The target is a ribbon-helix-helix protein CopG domain-containing protein from an unclassified Streptomyces, and the sequence used may be just one domain of it. The binder is an antibody Fv. The structures and outcomes here all reflect how a predictive model sees the interface, and none comes from an experiment.

Target sequence: MPAVPRGRRAQALVQLNTRVLPLLDELVAVVGDRRGMSKRDVVEHALREAYPAEYEALLARERARERAS

Starting design: VH: EVQLVESGGGLVQPGGSLRLSCAASGFTFSGYTMHWVRQAPGKGLEWVARINTKKGWTNYADSVKGRFTISADTSKNTAYLQMNSLRAEDTAVYYCARSPSKGFRRGLDYWGQGTLVTVSS VL: DIQMTQSPSSLSASVGDRVTITCRASQDIDNKLAWYQQKPGKAPKLLIYSASTLQSGVPSRFSGSGSGTDFTLTISSLQPEDFATYYCQQAYKYPLTFGQGTKVEIK

Folding the sequences together gives this model.
């Protein structure tokens, strides 16, 4: 495992490991092909759309940490 | 056996137009995404465009957007590249290639032998 | 767009040598990396996709590794027919992009 990222490296990617229904796996692939997006793009867009309040709260926390560093 | 045969290349003046064809056989055309990839003389490979032959979804390289149009005719198992407003930098061998449409994106597993397009005054 | 950088640009090697070519992506592309071989006057040929999966009919002396941003193509024992130019290509998102190529020449 790499060392804990700083600033710009705080955007280092992590794996989300879980199993999903085959239809949802297919949905990610279809949307990715149709829109020319990566699997990551599809998943991240869907999460931000589904849980905007939770995302905004986490984003605000990250901005506060960056100012304090 | 899988075959991809390009045609329609030739000499054209800047600002001209040309239509390339890629005739496919030996596989289920509607199961594949067709691509055009070009190679300028002595240079590397540059991806140009793709079309999902069943769904009609397309993407283009920025260098050709607005000038080139990819299309496919599933009744003829043929993909096309309409090239308009041609420039000297479009001079290249144009290859067609395929990739499976189902699943995540994979490599271009079969290629044609290419057709030469020369754009010169 | 995702830039792909190959190293080295060219190399000279003898039959039987172990050859290693690297490819670096400008951003994380998971394992969505393909390798191609091209001989003069011929179309490219797919060798490896998904970073490490050998295409059907490709000799086992070819192997690929890596994920994220750093990828390697290895030819374990170079054969006379392996002198060619090799390209990597990301299949992660459109537009698809290729590395600039690595020419493998006879020493």
């Amino acid at each position: 495992m790499p060392a804990v990222p700083r600033g710009r490296r705080a955007q280092a990617l992590v794996q989300l490991n879980t199993r999903v229904l085959p239809l949802l796996d297919e949905l990610v692939a279809v949307v990715g092909d149709r829109r020319g997006m990566s699997k990551r793009d599809v998943v991240e867009h869907a999460l931000r759309e589904a849980y905007p309040a939770e995302y905004e709260a986490l984003l605000a926390r990250e901005r506060a940490r960056e100012r304090a560093s | 056996e899988v075959q991809l045969v390009e045609s329609g290349g030739g000499l054209v003046q800047p600002g001209g137009s040309l239509r390339l064809s890629c005739a496919a056989s030996g596989f289920t055309f509607s199961g594949y995404t067709m691509h055009w990839v070009r190679q300028a003389p002595g240079k590397g490979l540059e991806w140009v465009a793709r079309i999902n032959t069943k769904k009609g979804w397309t993407n283009y390289a920025d260098s050709v957007k607005g000038r080139f149009t990819i299309s496919a005719d599933t009744s003829k198992n043929t993909a096309y590249l309409q090239m308009n407003s041609l420039r000297a930098e479009d001079t290249a061998v144009y290859y067609c290639a395929r990739s499976p449409s189902k699943g995540f994106r994979r490599g271009l597993d079969y290629w044609g032998q290419g057709t030469l397009v020369t754009v010169s005054s | 767009d995702i830039q792909m950088t190959q190293s080295p640009s060219s190399l000279s090697a003898s039959v039987g040598d172990r050859v290693t070519i690297t490819c670096r992506a400008s951003q994380d592309i998971d394992n969505k990396l393909a390798w191609y071989q091209q001989k003069p006057g011929k179309a490219p040929k797919l060798l490896i996709y998904s970073a490490s999966t050998l295409q059907s009919g490709v000799p086992s002396r070819f192997s690929g590794s890596g994920s994220g941003t750093d990828f390697t193509l290895t030819i374990s024992s170079l054969q006379p027919e392996d002198f060619a130019t090799y390209y990597c290509q990301q299949a992660y998102k459109y537009p698809l992009t290729f590395g600039q190529g690595t020419k493998v020449e006879i020493k």

Numbering runs sequentially along each chain, without an antibody numbering scheme. H: and L: mark the binder's heavy and light chains, and residues with no prefix belong to the target.

The starting design sits over the end of a target helix and the loop that follows. From CDR-H2, H:Arg50 forms a salt bridge with Asp33 and a hydrogen bond to its backbone, H:Asn52 also hydrogen bonds to Asp33, and H:Trp57 lies against Val30, Asp33 and Arg34. H:Arg105, in CDR-H3, reaches the backbone of Met37.

CDR-L3 follows the loop. L:Tyr94 rests on Gly36, L:Tyr92 leans on Ser38 and hydrogen bonds to it, and L:Lys93 lies along Met37 and Ser38 while pairing with Asp41. From CDR-L1, L:Asp28 touches Leu13. This is the first working design, against which a variant is compared until a better one replaces it.

The first variant, L:Y92W, is predicted to destabilize the complex. Tyrosine offered Ser38 both a ring and a hydrogen bond, whereas with tryptophan the model finds no reliable placement for the binder. The larger ring may be hard to fit beside the loop, though there are no new contacts to confirm that.

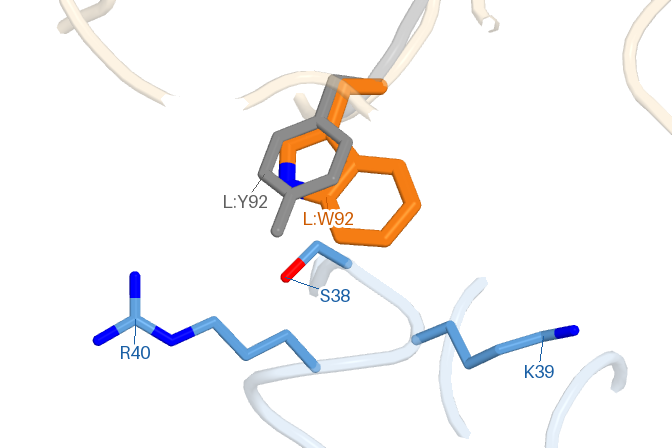
L:Y92W overlaid on the earlier design's pose near Ser38, Lys39 and Arg40, with the old side chain in gray, the new one in orange and target residues in blue. Only one of the repeated predictions is pictured each time, with dashes for its possible hydrogen bonds; the text goes by what most predictions agree on, which may be fewer bonds.

Next comes L:Y94F, which ranks worse. It removes only the hydroxyl from the ring resting on Gly36, yet the binding pose becomes uncertain. The hydroxyl had no evident partner on the target, so the contacts leave this result unexplained.

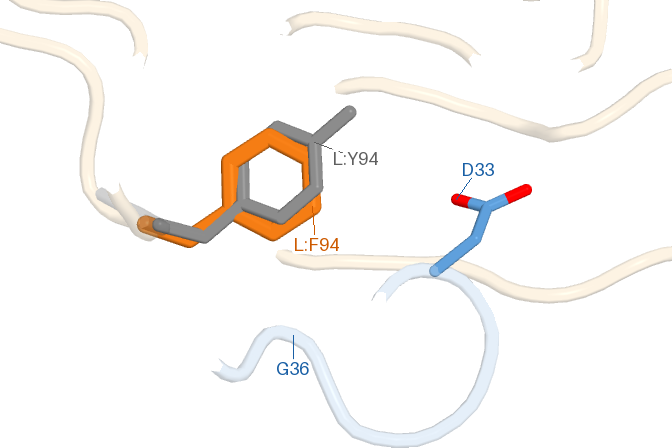
L:Y94F overlaid on the earlier design's pose, with Asp33 and Gly36.

In CDR-H2, H:N59L brings a predicted gain. Asparagine only grazed Gly36, while leucine settles against Arg35. Arginine carries a stretch of hydrocarbon beneath its charged tip, and a nonpolar side chain plausibly suits that surface. H:Leu59 enters the working design.

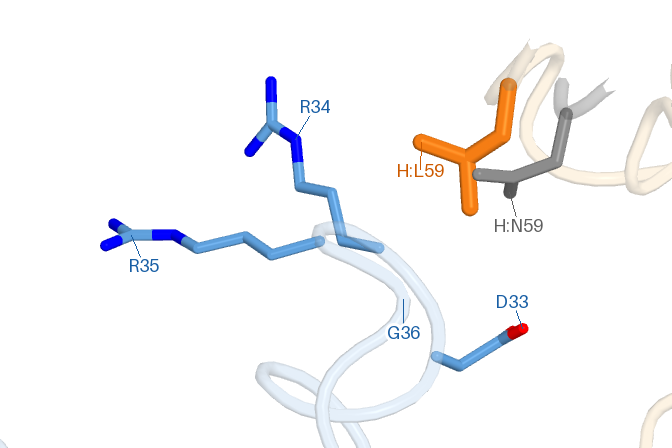
H:N59L beside Asp33, Arg34, Arg35 and Gly36.

With H:L59K, the design is expected to be a weaker binder. Leucine's contact with Arg35 gives way to a complex with no well-defined pose. Bringing a positive charge toward Arg34 and Arg35 is a likely cause, and leucine stays.

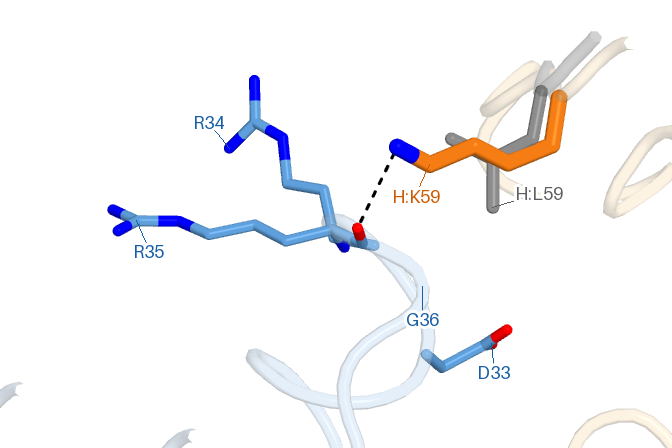
H:L59K with the target stretch from Asp33 to Gly36.

H:L59I ranks about the same as the working design. Isoleucine brushes Asp33, Arg34, Arg35 and Gly36 without leucine's firmer hold on Arg35. This suggests that nonpolar character matters more here than exact shape. With nothing gained, leucine is retained.

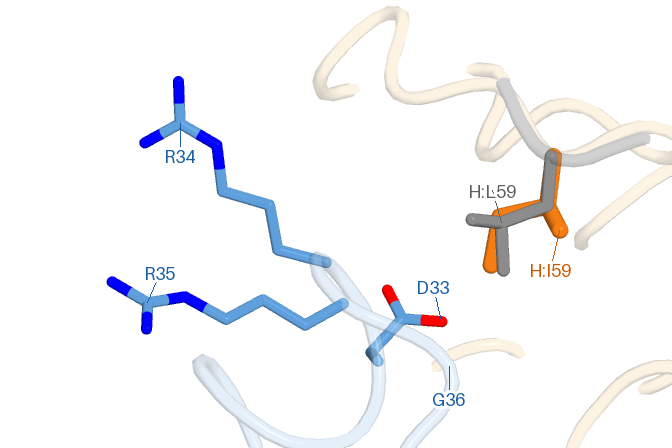
H:L59I next to Asp33, Arg34, Arg35 and Gly36.

The combination of H:K55F, H:F104N and H:G107E is predicted to stabilize the complex. Positions H:55 and H:107 have no consistent contact with the target before or after. At H:104, a phenylalanine that scarcely reached Lys39 becomes an asparagine that hydrogen bonds to the backbone of Ala29 and sits against Asp33.

The pose also shifts. H:Arg106 takes over the hydrogen bonds to the Gly32 and Met37 backbones that H:Arg105 makes in the preceding design, and H:Arg50 now nestles against Asp33. A small amide is a reasonable partner for exposed backbone, but the benefit cannot be assigned to any one mutation. All three are carried forward.

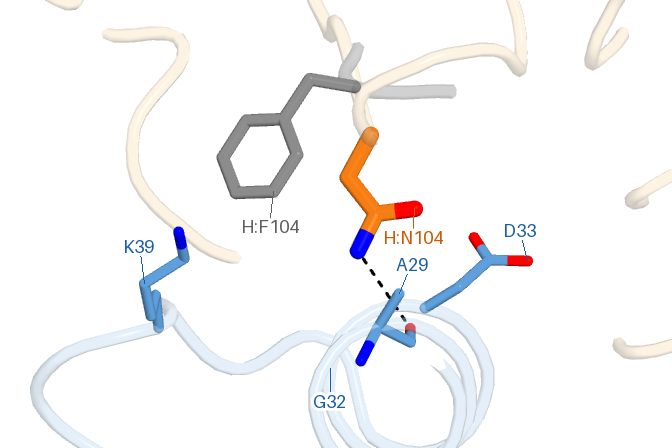
H:F104N among Ala29, Gly32, Asp33 and Lys39.

Back in CDR-L3, L:Y92K gives a predicted loss. The tyrosine, which in this pose simply rests on Ser38, is replaced by a lysine that does the same, so the contacts alone do not explain the difference. Losing a flat ring or adding positive charge near Arg40 could be responsible.

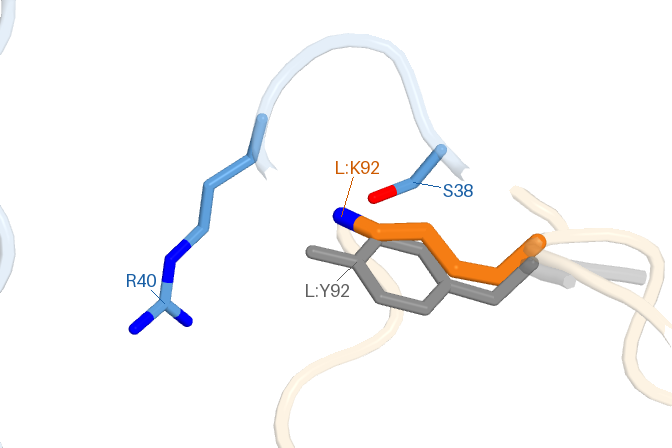
L:Y92K with Ser38 and Arg40.

Pairing L:Y92F with L:K93R yields what is expected to be a stronger binder. Phenylalanine keeps the contact with Ser38 and extends it to Arg40. Arginine at L:93 preserves the salt bridge to Asp41, although it gives up lysine's contact with Met37 and brings its charge close to Arg40.

CDR-L1 now engages Arg40 too: L:Asp28 and L:Asp30 each form a salt bridge with it, and L:Asp28 adds a hydrogen bond involving backbone. This acidic cradle may outweigh the repulsion between the arginines. The mutations join the working design together, their separate shares unknown.

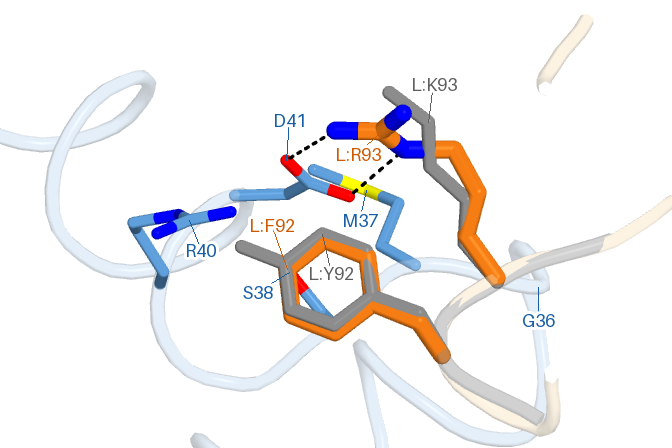
L:K93R and L:Y92F along the target segment of Gly36, Met37, Ser38, Arg40 and Asp41.

A variant carrying H:N104K and L:D28K ranks worse. H:Lys104 touches Ala29 but lacks asparagine's hydrogen bond to that backbone and its contact with Asp33. L:Lys28 still meets Leu13, keeps the backbone hydrogen bond with Arg40 and gains one to the backbone of Gln11, but the charge reversal removes its salt bridge to Arg40. Either loss could account for the result.

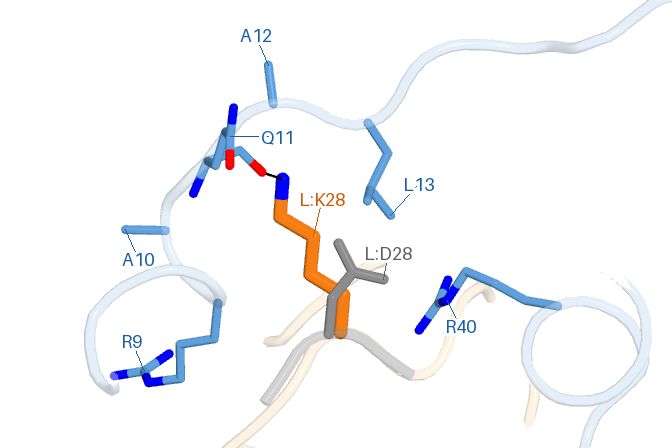
L:D28K near Arg9, Ala10, Gln11, Ala12, Leu13 and Arg40.

Restoring two starting residues with H:L59N and L:F92Y is predicted to destabilize the complex. H:Asn59 only skims Arg35 and Gly36, and L:Tyr92 reaches Ser38 but not Arg40. L:Asp28 lets go of Arg40, and H:Trp57 of Val30. Because L:Arg93 is still present, it appears unable to maintain the full Arg40 network by itself, though the two reversions cannot be separated.

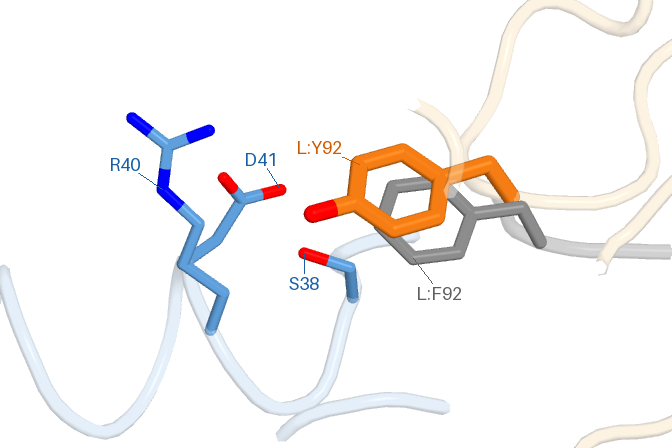
L:F92Y beside Ser38, Arg40 and Asp41.

H:W57Y together with H:L59K produces a predicted loss. The smaller tyrosine ring still covers Asp33 and Arg34 but misses Val30. Lysine this time lies against Arg35 and hydrogen bonds to its backbone, a reminder that an added hydrogen bond need not improve a design. Lysine already fared poorly here on its own, so the cost of replacing tryptophan is unclear.

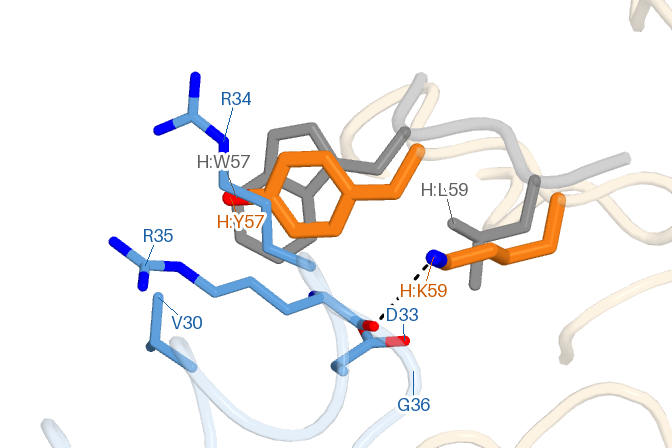
H:W57Y and H:L59K with Val30, Asp33, Arg34, Arg35 and Gly36.

Combining H:N52D, L:D28L and L:R93I ranks far worse. The original residues hydrogen bonded to Asp33 and formed salt bridges with Arg40 and Asp41, respectively, and the variant has no dependable pose. It puts an acid where it would face Asp33 and replaces both charged partners with hydrocarbon. Each change is a plausible liability, but none is isolated.

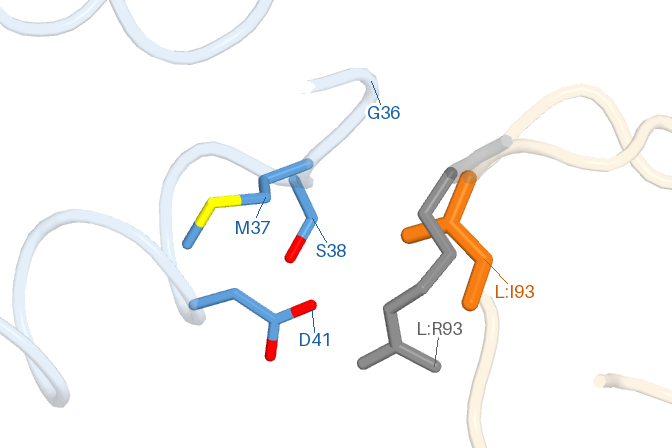
L:R93I near Gly36, Met37, Ser38 and Asp41.

In CDR-H1, H:S30I leaves the ranking essentially unchanged. Neither serine nor isoleucine makes lasting contact with the target, so the added nonpolar surface seems to have nothing to cover. Serine remains.

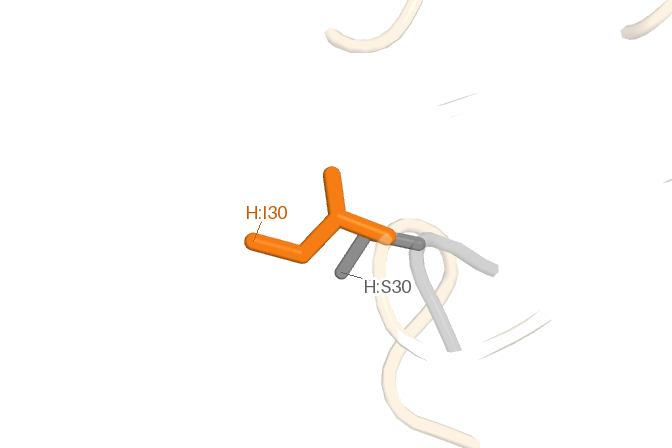
H:S30I, with no target residue close enough to be drawn.

For H:K54R, the prediction is neither a gain nor a loss. The swap conserves charge at a CDR-H2 position where neither side chain engages the target, and it is not adopted.

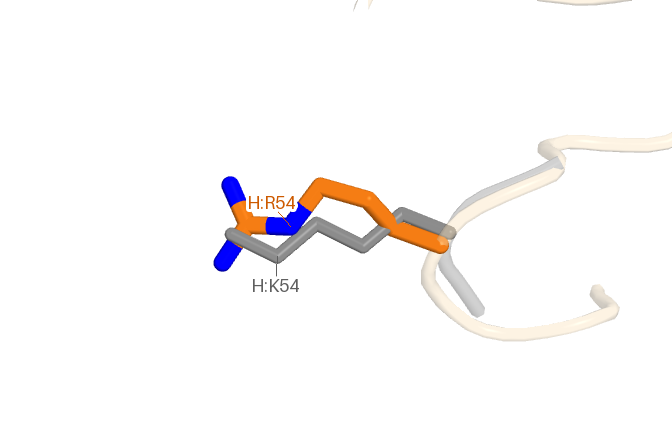
H:K54R, shown without target residues because none lies near enough.

H:R50T is expected to make a weaker binder. Arginine held Asp33 through a salt bridge, a backbone hydrogen bond and close packing, while the short threonine makes no stable contact. Its neighbors rearrange: H:Asn52 and H:Trp57 lose Asp33, and H:Leu59 slides from Arg35 to Gly36. H:Asn104 picks up a hydrogen bond to Asp33 and packs against Ala29, apparently without making up the difference. This single mutation points to H:Arg50 as an anchor for the surrounding contacts.

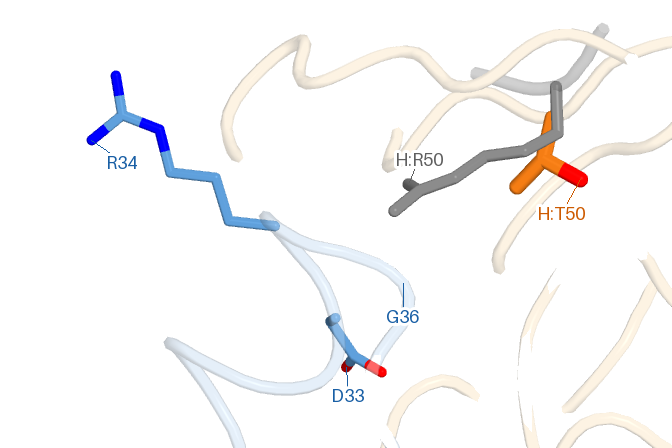
H:R50T with Asp33, Arg34 and Gly36.

The mutation H:T53V ranks on a par with the working design. It exchanges a hydroxyl for a methyl group, and although it adjoins H:Asn52, neither version of the residue holds onto the target. Threonine is kept.

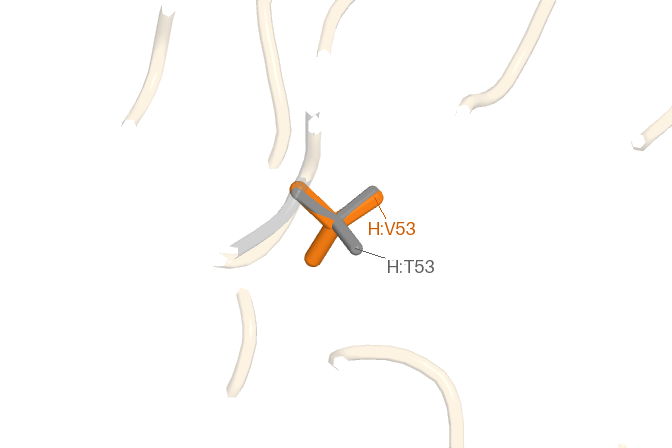
H:T53V, with no target residue within drawing range.

Together, L:R93Y and L:Y94T cause a large predicted loss. L:Tyr93 rests on Met37 and removes the like-charge encounter with Arg40, but forfeits the Asp41 salt bridge. L:Thr94 retains the packing and backbone-to-backbone hydrogen bond that tyrosine now has with Gly36, and adds another bond to that backbone.

Across the interface, H:Trp57 and H:Asn104 lose Asp33, and H:Asn104 switches its hydrogen bond from Ala29 to Met37. The missing salt bridge is a reasonable suspect, but so is the missing ring at L:94, where even phenylalanine ranked worse.

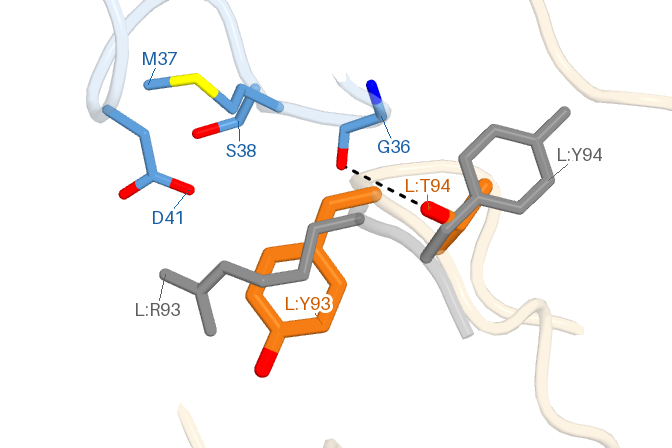
L:R93Y and L:Y94T along Gly36, Met37, Ser38 and Asp41.

The variant with L:D28Y, L:I29V and L:F92M is predicted to destabilize the complex. L:Tyr28 keeps Leu13 but loses aspartate's bonds to Arg40, L:Val29 lacks isoleucine's light touch on Arg40, and L:Met92 contacts only Ser38. Even the unchanged L:Asp30 loses its salt bridge. The likely cause is this collective release of Arg40, with no single mutation identifiable as the source.

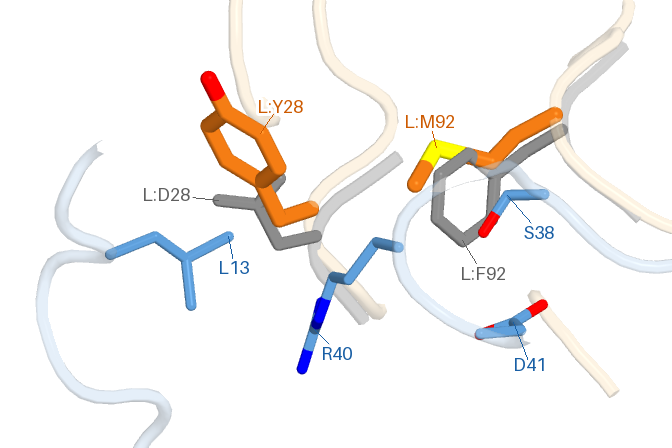
L:F92M and L:D28Y with Leu13, Ser38, Arg40 and Asp41.

The best design overall carries H:K55F, H:N59L, H:F104N, H:G107E, L:Y92F and L:K93R. It ranks far better than the start, although its predicted interface is only moderately confident and whether it binds is unknown.

Final design: VH: EVQLVESGGGLVQPGGSLRLSCAASGFTFSGYTMHWVRQAPGKGLEWVARINTKFGWTLYADSVKGRFTISADTSKNTAYLQMNSLRAEDTAVYYCARSPSKGNRRELDYWGQGTLVTVSS VL: DIQMTQSPSSLSASVGDRVTITCRASQDIDNKLAWYQQKPGKAPKLLIYSASTLQSGVPSRFSGSGSGTDFTLTISSLQPEDFATYYCQQAFRYPLTFGQGTKVEIK

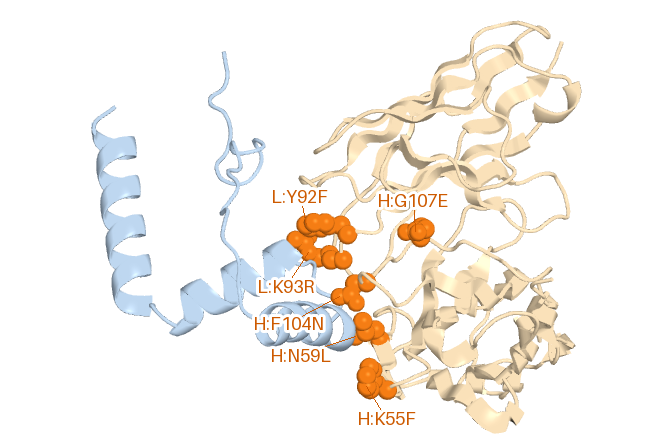
The whole final complex, with the target in pale blue, the binder in pale orange and side chains that differ from the start as orange spheres.

For this target, the predictions favor a binder that grips the charged residues on both sides of the Gly36 to Ser38 loop. Around Asp33, they favor a long, positive arginine at H:50, supported by a neutral amide at H:52 and the broad ring of H:Trp57. Beside Arg35, they prefer leucine or isoleucine at H:59. In CDR-H3, H:Asn104 and H:Arg106 supply hydrogen bonds to the target's backbone.

On the light chain, the favored arrangement keeps tyrosine at L:94 over Gly36 and a positive side chain at L:93 for Asp41. It surrounds Arg40 with phenylalanine at L:92 and aspartates at L:28 and L:30. Several of these preferences rest on combined mutations, so they are best read as a set.

The predictions argue against lysine at H:59 or L:92, tryptophan at L:92, phenylalanine at L:94, and changes that strip Asp33, Arg40 or Asp41 of their oppositely charged partners. The substitutions tried at H:30, H:53 and H:54, which stay clear of the target, offer no predicted benefit.